The target was a flavin reductase from Micromonosporaceae, or possibly one domain of it. The binder, an antibody Fv, addressed a site near its N-terminus: a loop of mostly small residues, ending in an acidic pair, and the start of the following helix. Nothing here was measured, and every structure and outcome is a computed prediction.

Target sequence: MTAHVPVRPSWACAACAEDWPCDVRRAELAAEPRTSVMVFLAGHFGEAVGDLPAVPVGELYRRFLGGSSTAPARDNAKPWRRR

Starting Fv: VH: EVQLVESGGGLIQPGGSLRLSCAASGLTVSINPMSWVRQAPGKGLEWVSVIVQDGSASYADSVKGRFTISRDNSKNTLYLQMNSLRAEDTAVYYCARSTSGRYSWGQGTLVTVSS VL: DIQMTQSPSSLSASVGDRVTITCQASQDIITALNWYQQKPGKAPKLLIYDATSLETGVPSRFSGSGSGTDFTFTISSLQPEDIATYYCQQSYELPKTFGQGTRLEIK

Modelled complex:
């Protein structure tokens, strides 16, 4: 059984191939102290910004630090621009 | 609005090859996990393959070594190259964007493998 | 690989009935379970994700419950437009696998 950890530089989950943090990892983290989870995800957010230059930074922020699963968002071919 | 439009299906003899295409709009293929999922006529759903942002891919055991998932980022298009086709590959092939393990589906393209 | 077993394979019910479909995973998948509706000739449509969460735009008569290995999908009051085949799908690990489907018909 493969742990739900990120594969860099894609940031796909090693077990399920979803964008990490995947829903399984989010469910595991929900059982841990909120402050520890936020520190953990903030560190990974910083790494993901460096690895994923094509993904808008605001989208990565929501993905790692937004705190919830969302319905699929429409994506553009271009990186996020300052808004 | 996300749209996924599959094409390239048809009738082929066993041992033949086909390439399926999935043209995407409303999402960027290069930054989303993209999958092929198939459904044999009157049967259930079977995951086939996924490609992730860095181009790495995974395959169902039933198609490993015969099928190749790929994409053309400039055309925002996903592909499935199917070689050495067998009768059991007969199915509707759906292109799907994966978001946290849940699929958004195209309408599918039928591949029939028959002698 | 994770096997998904759906029950029943088919069922008939009347408009207004409460309908329940179950799905069992061969191992603990926490809440990584989705429910899809597929109408004849159409692609599957997501109804429920993460075992219990309702997808945007899906009527509130649909619901999901469960965690671990046992999951339930419920239609609280069956409507004529709910004729379809329903599938569960685990999203815990590759290969992603589906239940065999439940064909729902109106009596």

Binder residues are marked HC (heavy chain) or LC (light chain) and numbered sequentially along each chain, not by an antibody scheme. Unmarked residues belong to the target. At the start, CDR-H3 and LC Lys96 converged on Glu18, CDR-L3 lay along Ala15 to Ala17 and reached His4 and Val24, CDR-H2 met Ser10, Ala12 and Ala17, and CDR-H1 touched Asp19. Each trial was made on, and compared with, the best design so far, called the template.

## Trial 1: HC Val52

Mutating HC Val52 to Trp sent computed binding down. The valine, in CDR-H2, had rested against Ala12, whereas the mutant could not be placed reliably on the target. An indole may simply be too large for a spot where the loops approach so closely.

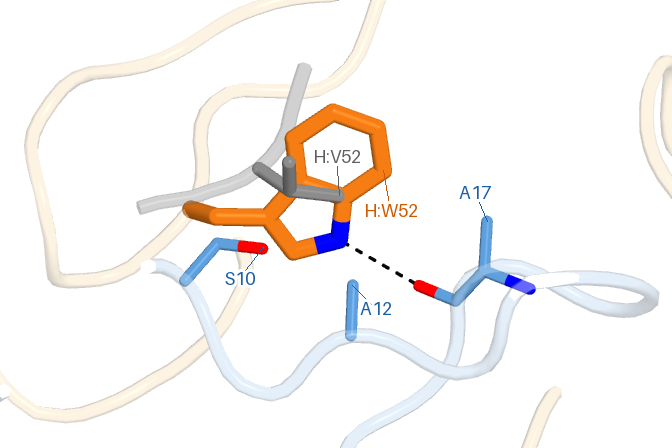
HC Val52 to Trp near Ser10, Ala12 and Ala17, with the old side chain gray, the new one orange and target residues blue. Throughout, dashed lines are the polar contacts of just the one model drawn; a bond that most other predictions lack is treated as absent in the text.

## Trial 2: LC Lys96

LC Lys96 to Ser came out behind in the prediction. This CDR-L3 lysine had formed a salt bridge with Glu18, lain against Cys16 and hydrogen-bonded to its backbone. The serine variant gave no dependable complex. Serine has neither the charge nor the reach for those jobs, which probably explains the loss.

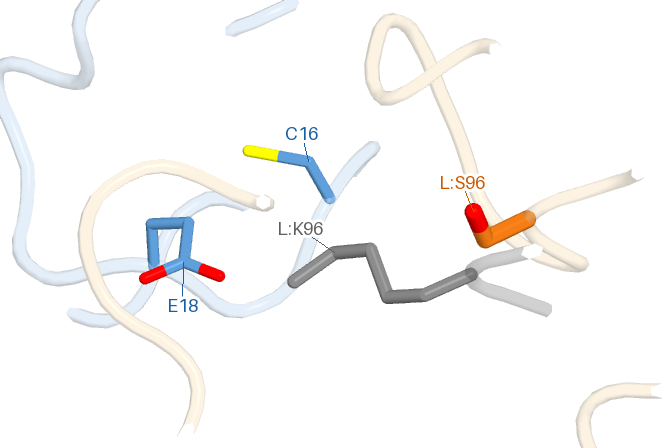
LC Lys96 to Ser, shown with Cys16 and Glu18.

## Trial 3: HC Gln53, Asp54 and Arg97

With HC Gln53 to Glu, HC Asp54 to Ser and HC Arg97 to Glu, computed binding went down. HC Gln53 had grazed Ser10, Leu52, Ala54 and Val55, and HC Asp54 had leaned on Ser10. In the shifted complex, their replacements only brushed Ser10. HC position 97 had no stable contact either way. Added negative charge may suit this acidic site poorly, but no mutation was tested separately.

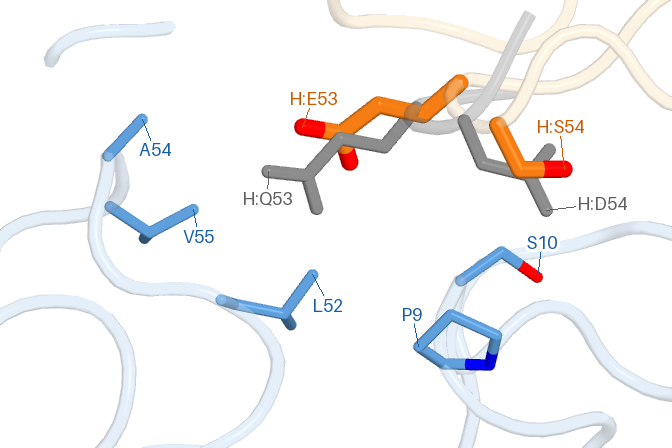
HC Gln53 to Glu and HC Asp54 to Ser near Ser10, Leu52, Ala54 and Val55.

## Trial 4: HC Pro33, LC Tyr92 and Leu94

Combining HC Pro33 to Leu, LC Tyr92 to Phe and LC Leu94 to Phe drove computed binding sharply down. Originally, HC Pro33 touched Asp19, LC Tyr92 met His4 and Val24, and LC Leu94 lay over Cys16 and Ala17 with a main-chain hydrogen bond to Ala15. The mutant's position was too uncertain to show which contact had suffered.

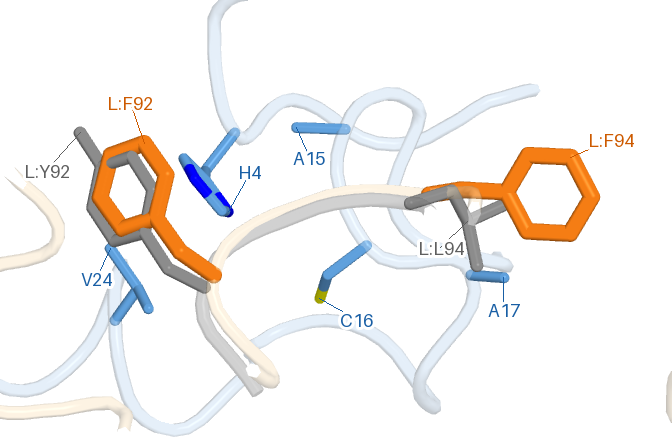
LC Tyr92 to Phe and LC Leu94 to Phe among His4, Ala15, Cys16, Ala17 and Val24.

## Trial 5: LC Tyr92

On its own, LC Tyr92 to Phe left computed binding about level, and the tyrosine stayed. Phenylalanine preserved the backbone hydrogen bond to His4 and the contact with Val24, and reached Met1 as the binder shifted. The hydroxyl thus seemed dispensable, pointing to the other mutations, or the combination, as the trouble in trial 4.

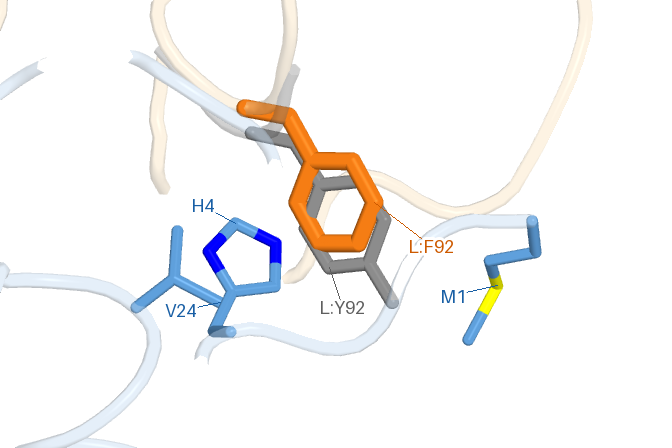
LC Tyr92 to Phe beside Met1, His4 and Val24.

## Trial 6: HC Leu27, Thr28 and LC Tyr92

A variant carrying HC Leu27 to Asn, HC Thr28 to Asn and LC Tyr92 to Gln fell behind in the prediction. It had no trustworthy binding position. Neither CDR-H1 residue had held the target steadily, so losing the ring against Val24 is a plausible cause, although a disturbed CDR-H1 shape could also have contributed.

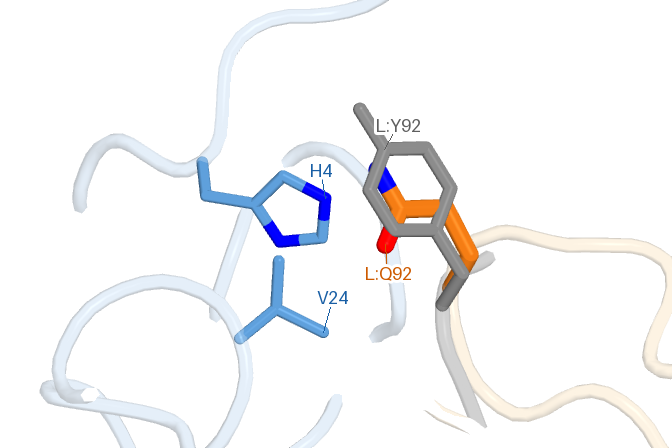
LC Tyr92 to Gln with His4 and Val24.

## Trial 7: HC Gly101, Arg102 and LC Tyr92

Computed binding dropped steeply with HC Gly101 to Val, HC Arg102 to Tyr and LC Tyr92 to Pro. The glycine's backbone had hydrogen-bonded to Glu18, while the arginine had no lasting contact. How the mutant would sit was unresolved. Valine and proline both restrict the backbone, and both replaced residues that bonded through theirs, but the blame cannot be divided.

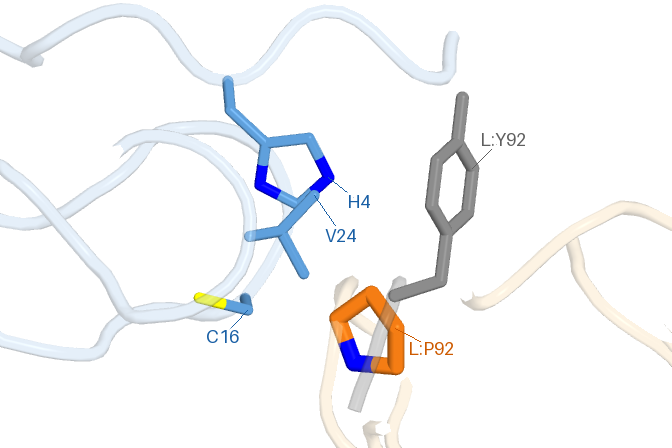
LC Tyr92 to Pro near His4, Cys16 and Val24.

## Trial 8: HC Val52

HC Val52 to Phe finished behind the template in the prediction. The ring kept the contact with Ala12 and added Ala17, but the binder moved and LC Glu93 came away from Ala15. Together with the tryptophan result, this suggested that bulk here displaces the binder more than it fills useful space.

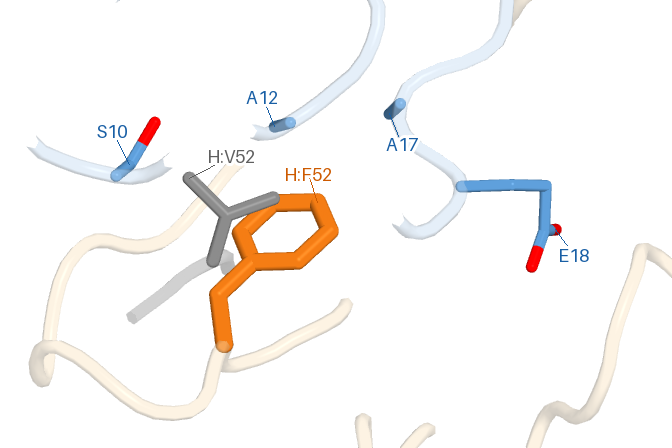
HC Val52 to Phe amid Ser10, Ala12, Ala17 and Glu18.

## Trial 9: HC Pro33

HC Pro33 to Asn came out ahead in the prediction and became the template. Proline had merely rested against Asp19, whereas asparagine hydrogen-bonded to it. The likely gain was giving an acidic residue a hydrogen-bond donor, which proline lacks, with little added bulk in CDR-H1.

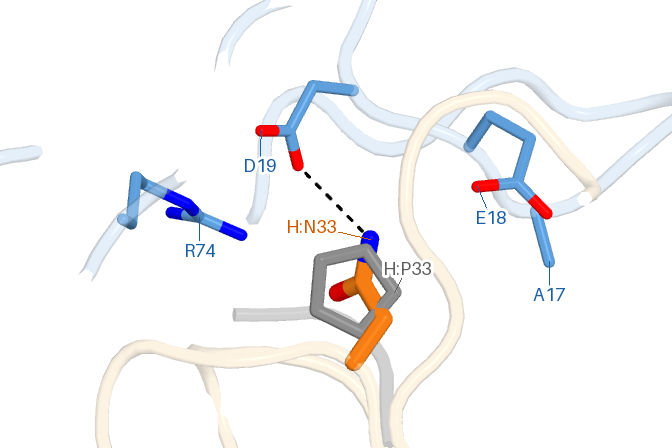
HC Pro33 to Asn near Ala17, Glu18, Asp19 and Arg74.

## Trial 10: LC Tyr92

Changing LC Tyr92 to Asn brought computed binding down. In this template, tyrosine covered Met1 and Val24 and made its backbone hydrogen bond to His4. Asparagine only skimmed His4, Ala15, Cys16 and Val24. LC Ile30 also lost Val24, and LC Leu94 lost Cys16. A broad ring apparently helps seat the neighbouring residues on this nonpolar patch.

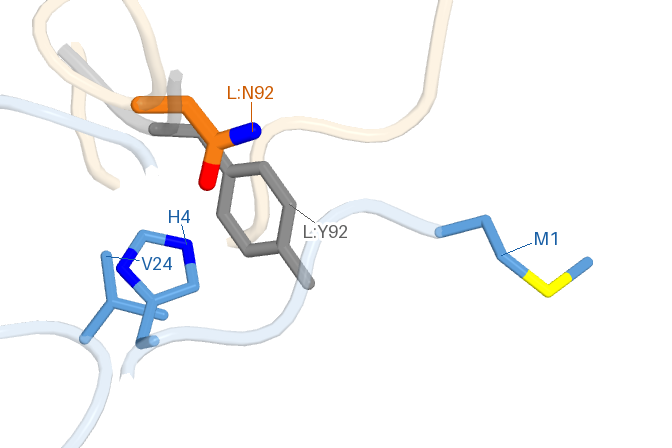
LC Tyr92 to Asn, drawn with Met1, His4 and Val24.

## Trial 11: HC Ser100

With HC Ser100 to Gln, computed binding went up, and the mutation was carried forward. Serine had offered only a backbone hydrogen bond to Glu18. Glutamine kept it, added hydrogen bonds to the backbone of Asp19 and Asp23, and settled against Cys22 and Asp23. Its length probably let the amide reach main-chain groups where the target loop enters the helix.

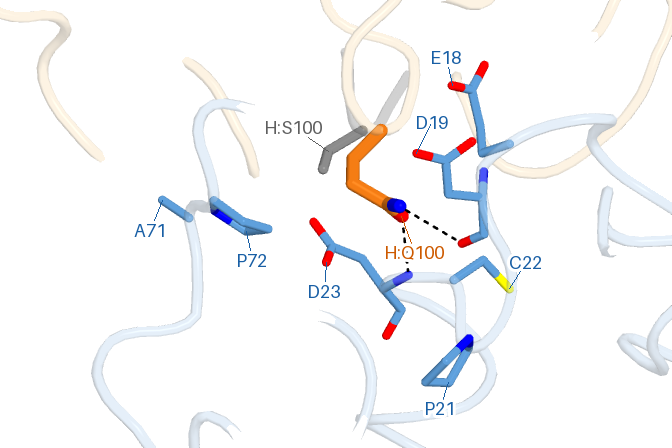
HC Ser100 to Gln with Glu18, Asp19, Pro21, Cys22 and Asp23.

## Trial 12: HC Val50

HC Val50 to Trp landed far behind in the prediction. Valine was only just in reach of Ala17 in this template, and tryptophan pressed against it more fully. However, HC Asp54 lost a hydrogen bond to the Ser10 backbone, and HC Arg102 lost a salt bridge with Asp23, both present in the template. The large ring seems to have bought local contact at the expense of polar bonds elsewhere.

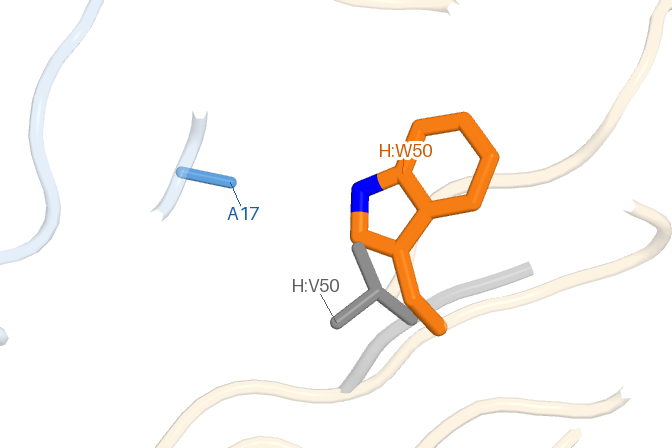
HC Val50 to Trp next to Ala17.

## Trial 13: HC Ser58

HC Ser58 to Ala made little difference to computed binding and was not kept. The binder shifted, but neither side chain at this CDR-H2 position engaged the target consistently, so the hydroxyl appeared to have no interface role.

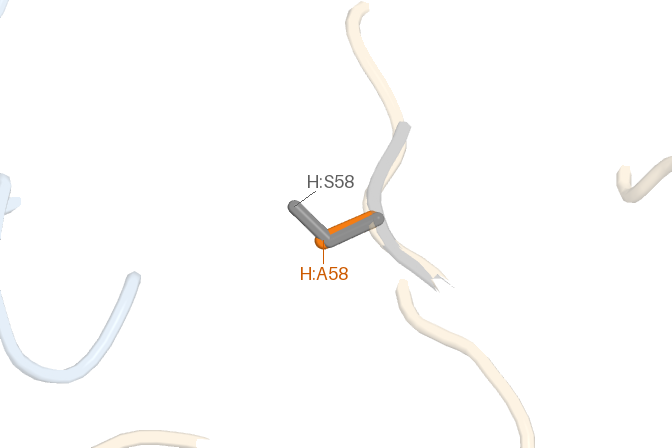
HC Ser58 to Ala, with no target residue close enough to draw.

## Trial 14: LC Thr56

After LC Thr56 to Tyr, the prediction was roughly even, and the template stood. Even the larger tyrosine found no steady partner from this CDR-L2 position. The complex rearranged and HC Asp54 lost its hydrogen bond to the Ser10 backbone, so that bond was probably not decisive alone.

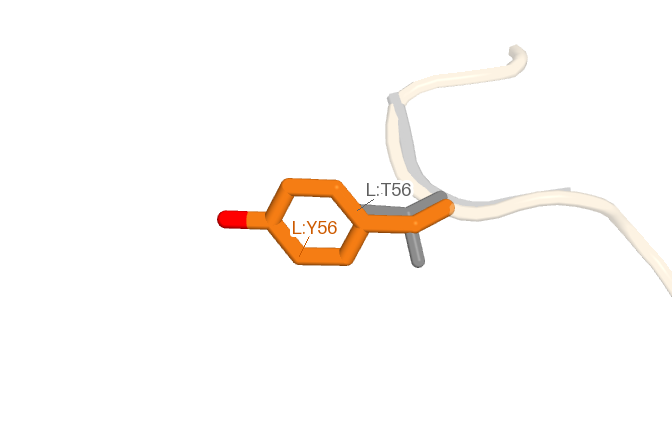
LC Thr56 to Tyr, with the old binder laid onto the new pose and no target residue near enough to draw.

## Trial 15: LC Tyr92

Retried on the current template, LC Tyr92 to Phe again left computed binding essentially unchanged and was not adopted. The backbone bond to His4 and the contact with Val24 survived, although LC Ile30 slipped off Val24. Either aromatic ring seemed adequate.

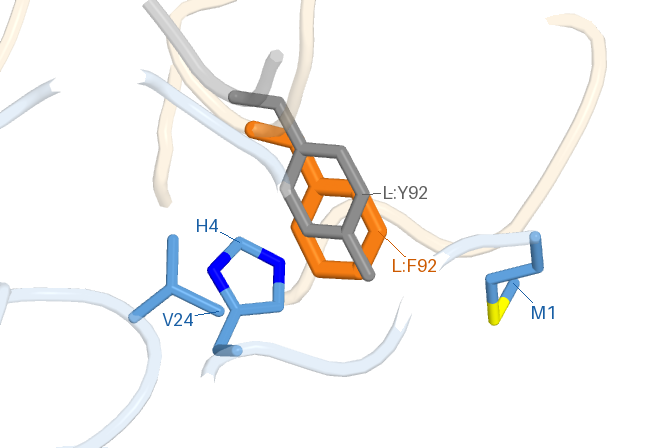
LC Tyr92 to Phe alongside Met1, His4 and Val24.

## Trial 16: HC Ile31, Asn33 and Gln100

HC Ile31 to Thr, HC Asn33 to Leu and HC Gln100 to Ser together took computed binding a long way down. Threonine gave up isoleucine's contact with Asn76, leucine traded the Asp19 hydrogen bond for contact with Ala17 and Glu18, and serine retained only the backbone bond to Glu18. As the binder moved, LC Tyr92 gained Met1, but HC Asp54 lost its bond to Ser10 and LC Ile30 left Val24. Removing both helpful amides probably mattered, though individual costs were not separated.

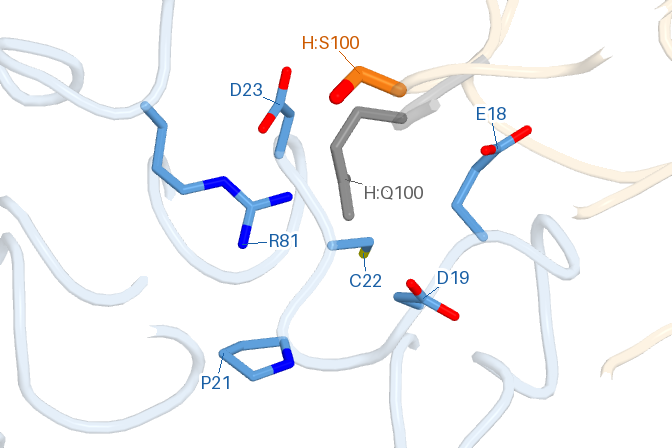
HC Gln100 to Ser near Glu18, Asp19, Pro21, Cys22 and Asp23.

## Trial 17: LC Leu94

Computed binding held about steady with LC Leu94 to Met, so leucine remained. Methionine reproduced the main-chain hydrogen bond with Ala15 and the contacts with Cys16 and Ala17, as might be expected of a flexible, nonpolar side chain of similar size.

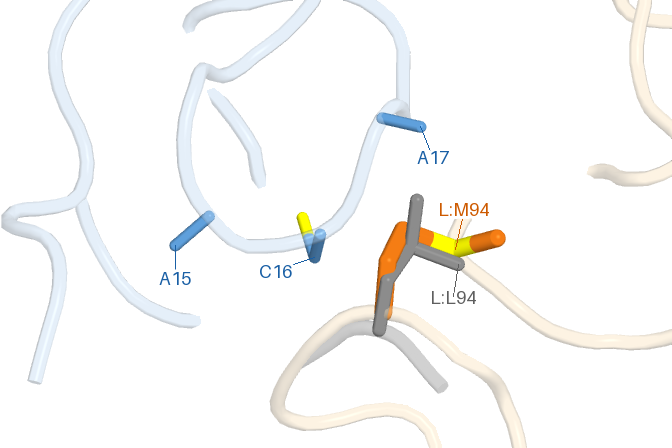
LC Leu94 to Met over Ala15, Cys16 and Ala17.

## Trial 18: HC Asp54, LC Ile30 and Ser91

The set of HC Asp54 to Gln, LC Ile30 to Leu and LC Ser91 to Ala moved ahead in the prediction and became the template. In the shifted complex, glutamine gave up aspartate's hydrogen bond to the Ser10 backbone but lay against both Ser10 and Leu52. Leucine loosened isoleucine's contact with Val24, grazing it along with Ala27 and Glu28. Alanine brushed Cys16, as serine had, and also Val24. Shedding a negative charge may have helped, but the contacts do not clearly explain the gain or single out a mutation.

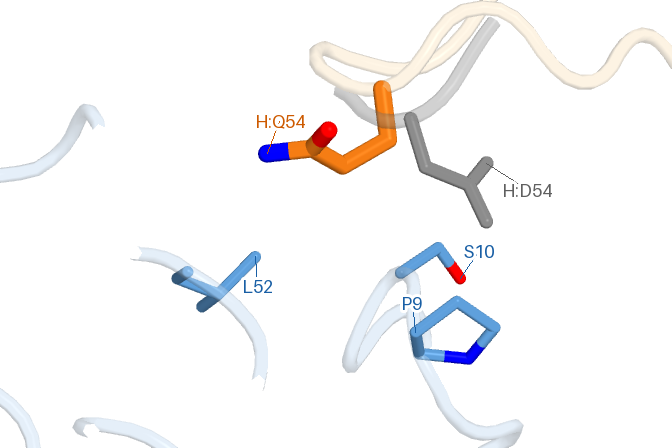
HC Asp54 to Gln beside Pro9, Ser10 and Leu52.

## The resulting design

The best design was that of trial 18, carrying HC Asn33, HC Gln54, HC Gln100, LC Leu30 and LC Ala91. It came out far ahead of the start in the prediction, with a confidently modelled interface.

Final Fv: VH: EVQLVESGGGLIQPGGSLRLSCAASGLTVSINNMSWVRQAPGKGLEWVSVIVQQGSASYADSVKGRFTISRDNSKNTLYLQMNSLRAEDTAVYYCARSTQGRYSWGQGTLVTVSS VL: DIQMTQSPSSLSASVGDRVTITCQASQDILTALNWYQQKPGKAPKLLIYDATSLETGVPSRFSGSGSGTDFTFTISSLQPEDIATYYCQQAYELPKTFGQGTRLEIK

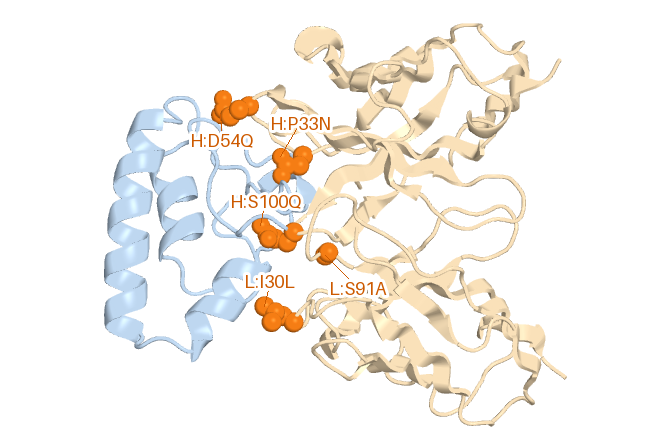
The whole final complex, with the target pale blue, the binder pale orange and side chains that differ from the start as orange spheres.

## What this target wants

The predictions favor hydrogen-bond donors and positive charge around Glu18, Asp19 and Asp23. That means a lysine at LC 96 for Glu18, a short amide at HC 33 for Asp19, and a longer amide at HC 100 to reach the target backbone. HC Ser98 and the HC Gly101 backbone also bonded to Glu18, and HC Arg102 paired with Asp23, though none was tested alone.

On the nonpolar side, they favor Tyr or Phe at LC 92 against Val24, Leu or Met at LC 94 over Cys16 and Ala17, and compact valines at HC 50 and 52. HC Gln54, LC Leu30 and LC Ala91 are supported only as a set. HC Thr99, LC Tyr49 and LC Asp50 supplied untested contacts with the Thr70 to Ala73 loop.

The predictions argue against aromatic bulk at HC 50 or 52, a small polar residue at LC 92, and giving up the lysine at LC 96. Leucine at HC 33 is suspect too, though it appeared only in combinations, and changes at HC 58 and LC 56 offered no predicted gain.